The binder covers a patch of 6-pyruvoyl tetrahydrobiopterin synthase from Desulfurococcaceae made up of helix faces, a short strand and an adjoining loop.

Target sequence: MVNVMKFRDCVGGFYFNSAHYTPVGGSLLLHGHTFSVEVCVSGSLDVSSYWVVDFLKLKELIEGLVKSLDYSLLIPASDLNKVRFEGPFKTRLVSLDCSLITAECLAKYVCDEVSKALVGKGYEFLVKIFEGVDSYVEFVCG

Starting binder, a nanobody: QVQLVESGGGLVQPGRSLRLSCAASGYTISGSNSAWYRQAPGKQRELVASIFNAGTTFYADSVKGRFTISRDNGKNTVYLQMNSLKPEDTAVYYCNVGTNKYWGQGTQVTVSS

Here is the predicted structure of the unmutated complex.
């Protein structure tokens, strides 16, 4: 007899403020968002702890990822030699391996980082990336 | 061209320490995440430790409290201090920068009596 209970454990409330550029009216427009992140882990209960994943461990991971993106310009790695700034400020650039840094790119990036950090037990990961309060992208990996 | 050169591996007795170094050239590590992974024979590559561009860190449960990841931005180098080594830490250790973008060729760590 096999009874397999599966749960989806989620953490949210992670925000970062970043700029990026995406098409608007046929041209790439540099602009910023407050992005927010929700990450879910689906899996079976661990018999000793009676949870799917330790929420504190998951929160620690997501906090580190989010801080790595905060207060930055997010650019495709292929554009590193094409972007220059001049001004009385320091520039914080974060490059990602996507052709454009869309919410979909960010969702994949976070999911990739989480899935590699939390290997084992047949986990499935769901990442939501919000642009502002009313729009989001979901990505499943694992 | 980006190059990552790992060093500091070797054969040690259980309970001893090693310090791995990963020197990067052609890529500035302070603007991206860095990590150490390991792979034992017949097993999947697993994350050991990450250091994010903001300096926060994350560790696998199997090494937490024993291993410390750090970086020196002036030397463009990532380190892994490995204390209280156990036979199950035996693996090839790989440096990764840029979230799976650039990998070193690996350095062998063997822990045995």
């Amino acid at each position: 007899m096999v009874n397999v209970m599966k749960f989806r454990d989620c953490v949210g409330g992670f925000y970062f403020n970043s700029a990026h550029y995406t098409p608007v009216g046929g041209s790439l427009l540099l602009h910023g968002h407050t992005f927010s992140v929700e990450v879910c882990v689906s899996g079976s209960l661990d018999v000793s702890s009676y949870w799917v994943v330790d929420f504190l461990k998951l929160k620690e991971l997501i906090e580190g990822l989010v801080k790595s993106l905060d207060y930055s310009l997010l650019i495709p790695a292929s554009d590193l030699n094409k972007v220059r700034f001049e001004g009385p400020f320091k520039t914080r650039l974060v490059s990602l391996d996507c052709s454009l840094i869309t919410a979909e790119c960010l969702a994949k990036y976070v999911c990739d980082e989480v899935s590699k950090a939390l290997v084992g037990k047949g986990y499935e990961f769901l990442v939501k990336i919000f642009e502002g309060v009313d729009s989001y992208v979901e990505f499943v990996c694992g | 061209q980006v190059q990552l050169v790992e060093s500091g591996g070797g054969l040690v007795q259980p309970g001893r320490s090693l310090r791995l170094s990963c020197a990067a050239s052609g890529y500035t590590i302070s603007g991206s995440n860095s990590a150490w992974y390991r792979q034992a024979p017949g097993k999947q590559r697993e994350l050991v430790a990450s250091i994010f561009n903001a300096g926060t860190t994350f560790y696998a449960d199997s090494v937490k409290g024993r291993f410390t990841i750090s970086r020196d931005n002036g030397k463009n180098t990532v380190y892994l201090q490995m204390n209280s080594l156990k036979p199950e830490d035996t693996a090839v250790y790989y440096c990764n920068v840029g979230t799976n973008k650039y990998w070193g060729q690996g350095t062998q760590v063997t822990v045995s009596s």

Nothing is measured in a lab here: every structure and outcome is a computational prediction. Each candidate carries binder mutations and is compared with the incumbent, the best design so far. Nanobody numbering is sequential, not Kabat or IMGT.

## Candidate 1

What does p.Asn33Lys in CDR1 do to the starting design?

It comes out behind in the prediction. Neither version docks convincingly, so contacts cannot explain why.

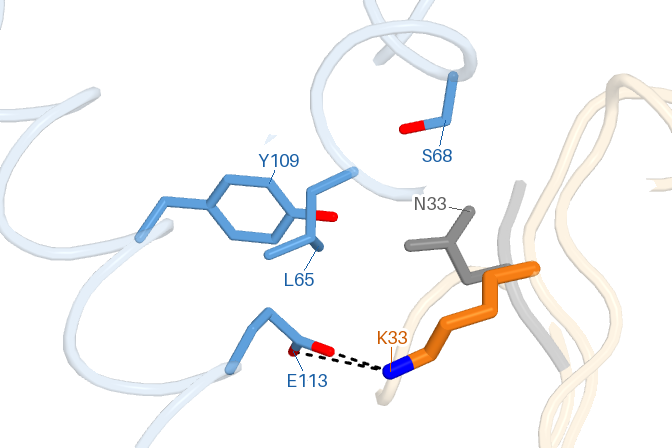
Close-up of p.Asn33Lys with target Tyr109 and Glu113, showing the old side chain in gray, the new in orange and target residues in blue. In every panel, a dashed line is a polar contact in that particular model; the text follows the consensus of the predictions, so the two can differ.

## Candidate 2

How does p.Phe52Ser+p.Asn100Glu, spanning CDR2 and CDR3, fare?

The pair is predicted to bind worse. It removes an aromatic ring and adds a negative charge, but placement stays uncertain and neither mutation can be singled out.

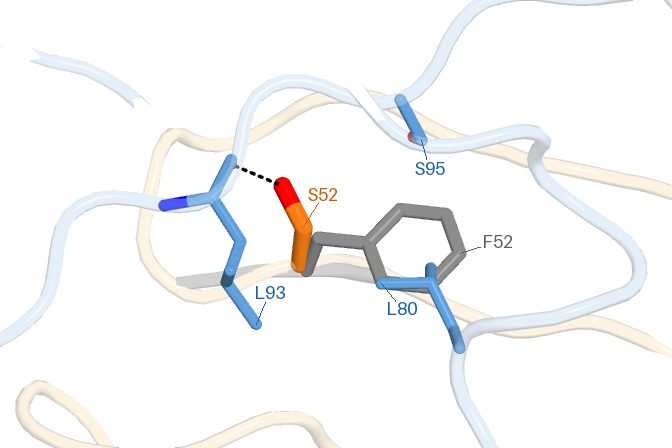
Close-up of p.Phe52Ser with target Leu80, Leu93 and Ser95, the old binder overlaid on the new pose.

## Candidate 3

What about p.Phe52Ser+p.Phe58Trp, both in CDR2?

The prediction puts this behind too. One ring disappears and another grows, with no reliable pose to show which matters.

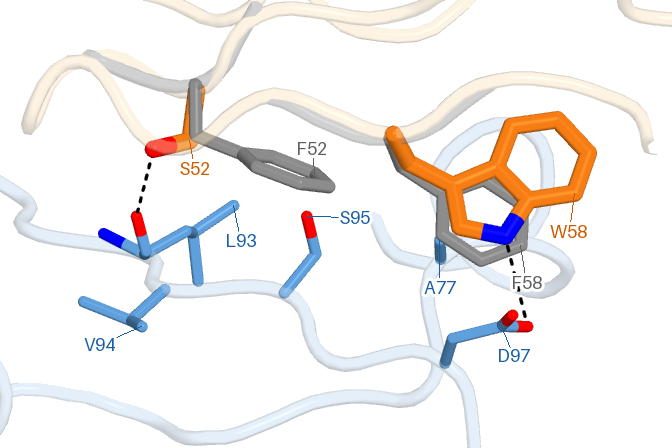
Close-up of p.Phe52Ser+p.Phe58Trp with target Leu93, Val94 and Ser95, the old binder overlaid on the new pose.

## Candidate 4

What happens with p.Phe52Leu alone?

Predicted binding is worse, so the starting design remains the incumbent. Leucine is still hydrophobic, which hints that the ring itself is useful, though no dependable structure supports this.

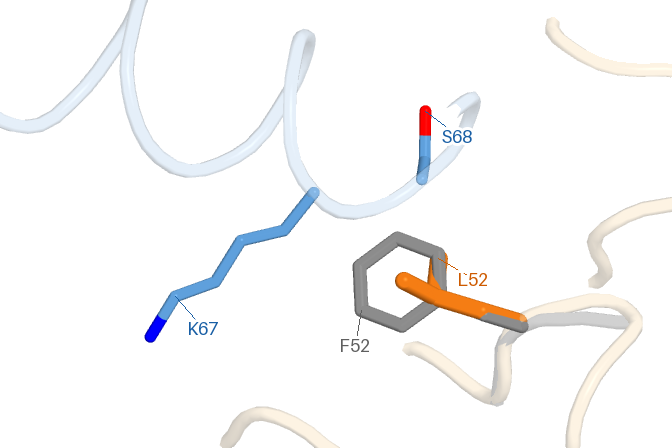
Close-up of p.Phe52Leu with target Lys67 and Ser68, the old binder overlaid on the new pose.

## Candidate 5

How does p.Asn53Thr in CDR2 compare?

It comes out ahead in the prediction and becomes the incumbent. The binder now settles into a defined position. Thr53 forms hydrogen bonds with target Ser68, involving each residue's backbone, and rests against target Val94. Threonine's hydroxyl and methyl groups plausibly suit this half-polar, half-hydrophobic spot.

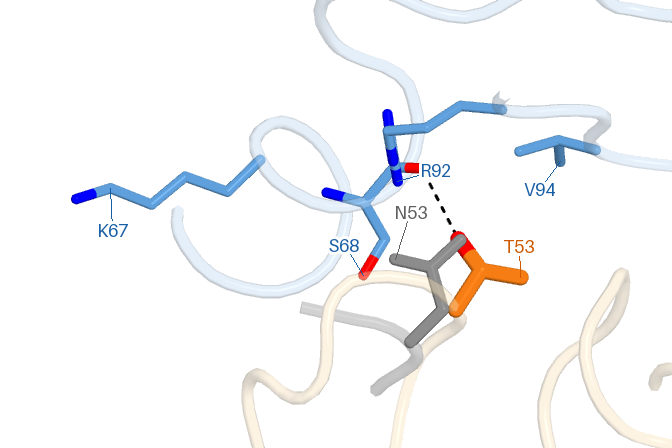
Close-up of p.Asn53Thr with target Ser68 and Val94.

## Candidate 6

With Thr53 in place, what does p.Asn33Lys do?

It is predicted to bind far worse. Asn33 hydrogen-bonds to target Tyr109 and Glu113 in the incumbent, whereas the lysine version has no trustworthy pose. A nearby acid is evidently not enough to make lysine fit in this version of the loop.

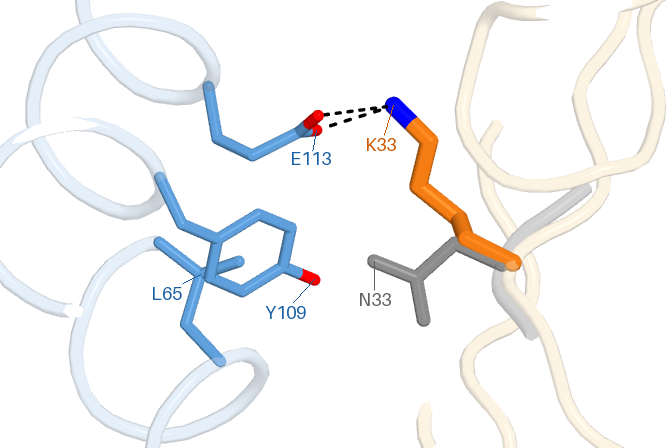
Close-up of p.Asn33Lys with target Leu65, Tyr109 and Glu113.

## Candidate 7

Where does p.Ser32Tyr+p.Phe52Lys, in CDR1 and CDR2, land?

It lands far behind in the prediction. Binder Ser32 only grazes target Ser95, while Phe52 lies against target Gly64, Leu65 and Ser68. After the mutations, docking becomes uncertain. A charge on that largely nonpolar patch could be responsible, as could the added bulk at 32.

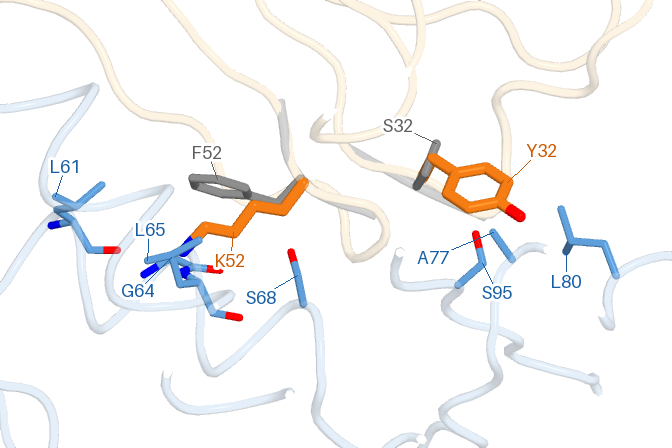
Close-up of p.Ser32Tyr+p.Phe52Lys with target Gly64, Leu65, Ser68 and Ser95, the variant overlaid on the earlier pose.

## Candidate 8

What is the effect of p.Tyr27Val in CDR1?

The prediction is about level, and the incumbent stays. Tyr27 merely brushes target Ser95, and valine makes no lasting contact, suggesting that the ring contributes little here. Binder Gly31 and Ser32 gain hydrogen bonds to target Ser95, without net benefit.

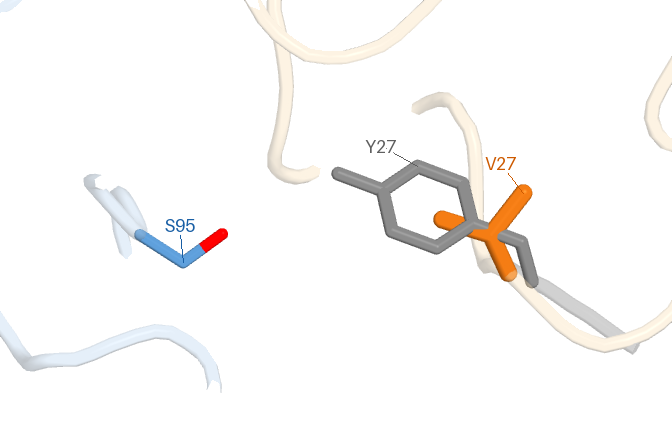
Close-up of p.Tyr27Val with target Ser95.

## Candidate 9

How does p.Thr99Lys in CDR3 turn out?

Predicted binding is much worse. Thr99 nestles against target Tyr109 and Glu113 and hydrogen-bonds to the latter, but with lysine the binder cannot be placed reliably. Although its charge complements glutamate, lysine is probably too long for this niche.

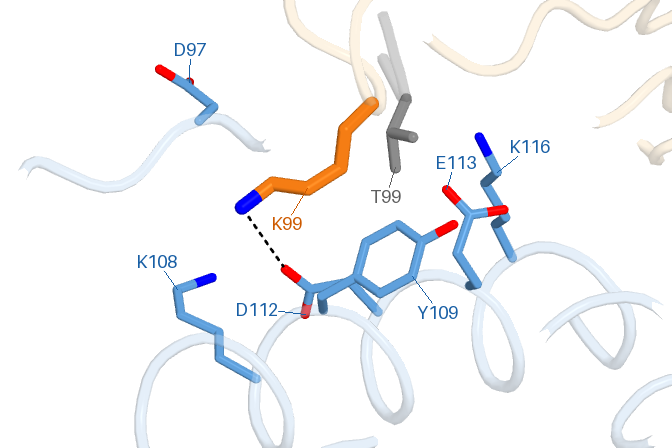
Close-up of p.Thr99Lys with target Tyr109 and Glu113.

## Candidate 10

What follows from p.Gly31Pro in CDR1?

This candidate comes out far ahead in the prediction and takes over as incumbent. Proline keeps glycine's main-chain hydrogen bond with the backbone of target Ser95 and adds packing against target Leu80 and Ser95. Covering hydrophobic surface likely helps, and the ring may also steady the loop.

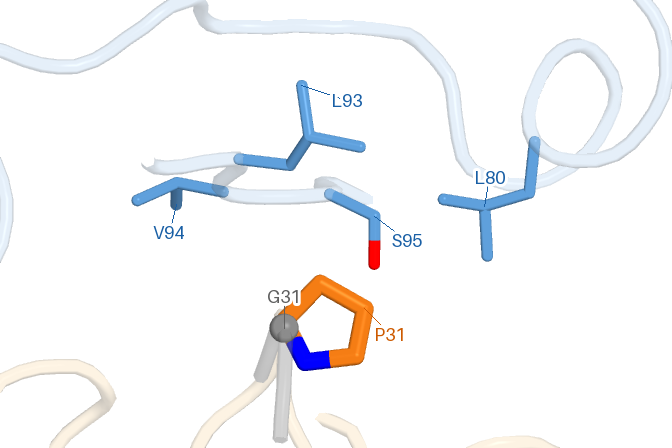
Close-up of p.Gly31Pro with target Leu80, Leu93 and Ser95.

## Candidate 11

How does p.Tyr27Phe+p.Gly98Leu, in CDR1 and CDR3, perform?

It is predicted to bind better, and both mutations are carried forward. Residue 27 trades a glancing touch on target Ser95 for one on Ala77. Where Gly98 has no stable contact, leucine fits against target Ala77, Leu96 and Asp97. Binder Ser32 also gains a hydrogen bond to target Ser95, and binder Asn33 leans on target Tyr109. Leucine's new packing is a plausible cause, but neither mutation is tested alone.

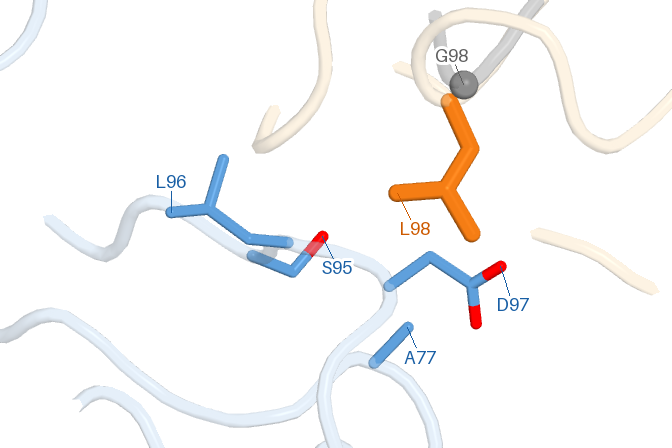
Close-up of p.Gly98Leu with target Ala77, Leu96 and Asp97.

## Candidate 12

What does p.Thr53Arg in CDR2 bring?

It falls far behind in the prediction. Arginine still touches target Val94 and hydrogen-bonds to the backbone of target Ser68, but loses the bond from its own backbone. Elsewhere, binder Ser32, Asn33 and Leu47 lose interactions with target Ser95, Tyr109 and Lys116, respectively. The long, charged side chain may shift the whole binder.

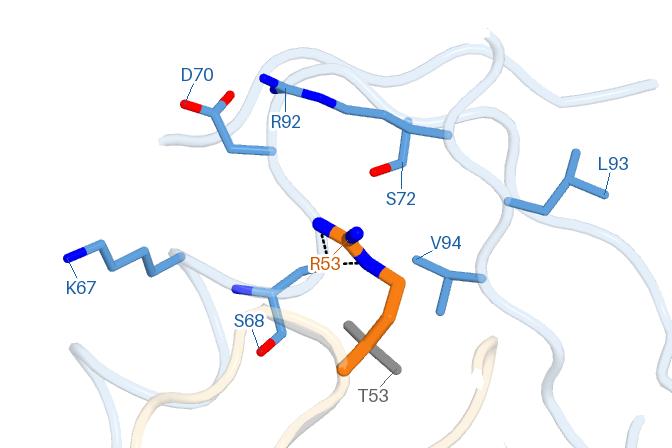
Close-up of p.Thr53Arg with target Lys67, Ser68 and Val94.

## Candidate 13

What happens with p.Pro31Tyr+p.Asn33Lys, both in CDR1?

The pair comes out ahead in the prediction and becomes the incumbent. Like proline, Tyr31 covers target Leu80 and Leu93 and pairs with the backbone of target Ser95. It stops packing on that serine but adds another hydrogen bond to it from the main chain. Lys33 replaces asparagine's contacts with target Tyr109 and Glu113 with packing and a salt bridge to Glu113.

Binder Phe27 now reaches target Leu80, while binder Ser32, Phe52 and Thr56 lose interactions with target Ser95, Gly64 and Lys67, respectively. Since Lys33 alone loses twice, the altered loops may be what accommodates it, and neither mutation can take sole credit.

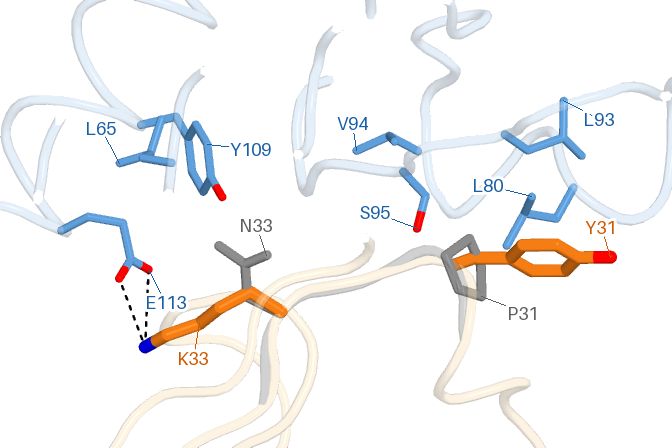
Close-up of p.Pro31Tyr+p.Asn33Lys with target Leu80, Leu93, Ser95 and Glu113.

## Candidate 14

How does p.Ala54Glu in CDR2 fare?

It is predicted to bind much worse. Ala54 tucks against target Lys67 and Ser68, its backbone hydrogen-bonding to the serine. Glutamate leaves no credible pose, perhaps because the space is too tight for it, despite the neighbouring positive charge.

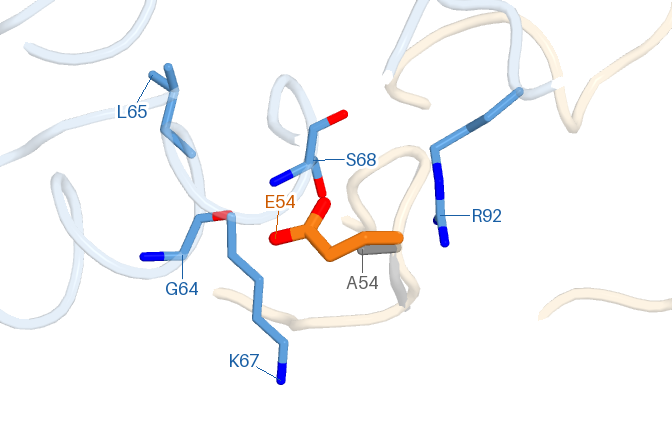
Close-up of p.Ala54Glu with target Lys67 and Ser68, the variant overlaid on the earlier pose.

## Candidate 15

What does p.Lys33Arg in CDR1 do?

Predicted binding is essentially unchanged, so lysine stays. Arginine keeps the packing and salt bridge with target Glu113, suggesting that either cation serves in this setting. Binder Phe27 and Thr99 lose packing on target Leu80 and Glu113, respectively, at no evident cost.

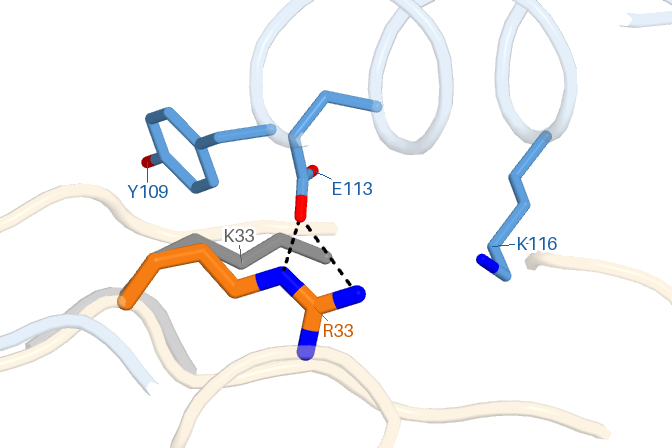
Close-up of p.Lys33Arg with target Tyr109, Glu113 and Lys116.

## Candidate 16

How does p.Phe27Val+p.Phe52Tyr, in CDR1 and CDR2, compare?

The prediction is roughly a tie, and the incumbent holds. Val27 gives up contact with target Leu80. Tyr52 keeps the ring against target Leu65 and Glu113, also touches Ser68, and hydrogen-bonds to Glu113. Binder Ser32 regains its bond to target Ser95, while Thr53 loses its main-chain bond to target Ser68. Gains and losses may cancel, or all be minor.

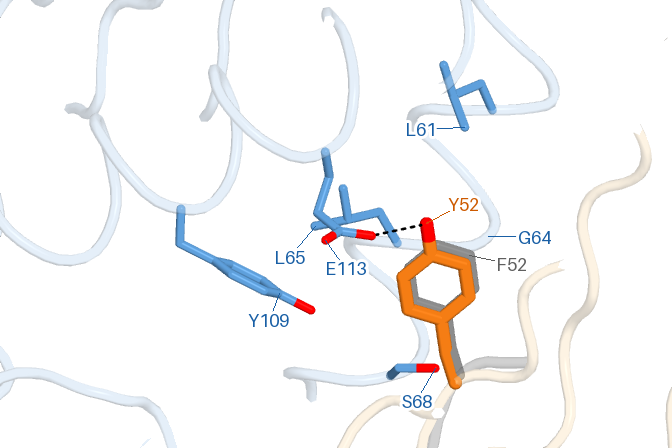
Close-up of p.Phe52Tyr with target Leu65, Ser68 and Glu113.

## Candidate 17

What results from p.Thr99Lys+p.Lys101Gly in CDR3?

The pair comes out far behind in the prediction, with no dependable pose. It removes both Thr99's hold on target Tyr109 and Glu113 and Lys101's salt bridge with target Asp97. Lys99 alone is already very costly in candidate 9, so the role of Lys101 remains unresolved.

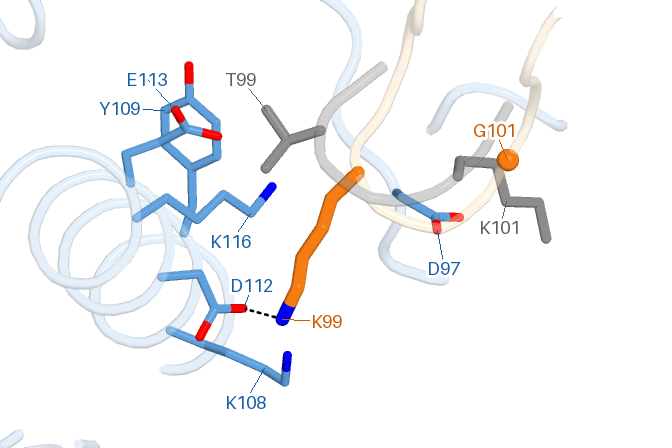
Close-up of p.Thr99Lys+p.Lys101Gly with target Asp97, Tyr109 and Glu113.

## What the target wants

Candidate 13 is the best overall, carrying p.Tyr27Phe+p.Gly31Tyr+p.Asn33Lys+p.Asn53Thr+p.Gly98Leu. It is predicted to bind far better than the start, with a confidently modelled interface.

Final sequence: QVQLVESGGGLVQPGRSLRLSCAASGFTISYSKSAWYRQAPGKQRELVASIFTAGTTFYADSVKGRFTISRDNGKNTVYLQMNSLKPEDTAVYYCNVLTNKYWGQGTQVTVSS

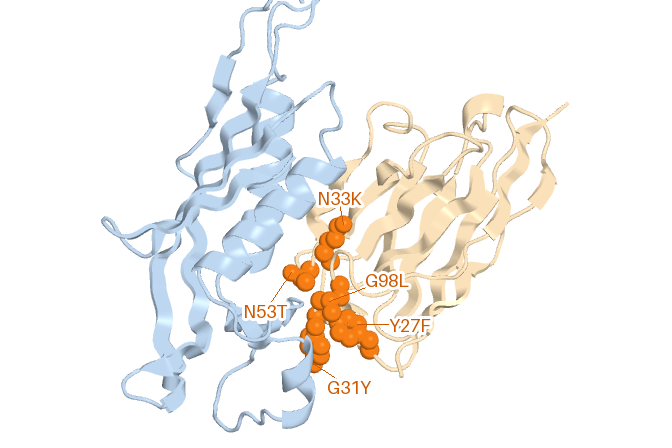
The final complex, with the target pale blue, the binder pale orange and side chains differing from the start as orange spheres.

The predictions favor compact residues at binder 53 and 54, threonine and alanine, around target Ser68, and threonine at 99 against target Tyr109 and Glu113. They favor a ring at 31, covering target Leu80 and Leu93 while the backbone pairs with Ser95, and an aromatic at 52 over target Leu65. Leucine at 98, beside target Ala77 and Leu96, belongs to a favored pair, whereas position 27 seems permissive.

In the final model, binder Lys33, Lys101, Asp61 and Lys64 form salt bridges with target Glu113, Asp97, Lys57 and Glu60, respectively. Binder Tyr37, Leu47 and Phe58 add packing around target Lys116, Ala117 and Leu61, though none is tested alone.

The predictions discourage removing the ring at 52 and placing long, charged side chains at 53, 54 or 99, even beside an opposite charge. They accept lysine or arginine at 33 only in the later designs carrying Tyr31, so a charge pair appears worthwhile only when the surrounding loops can position it.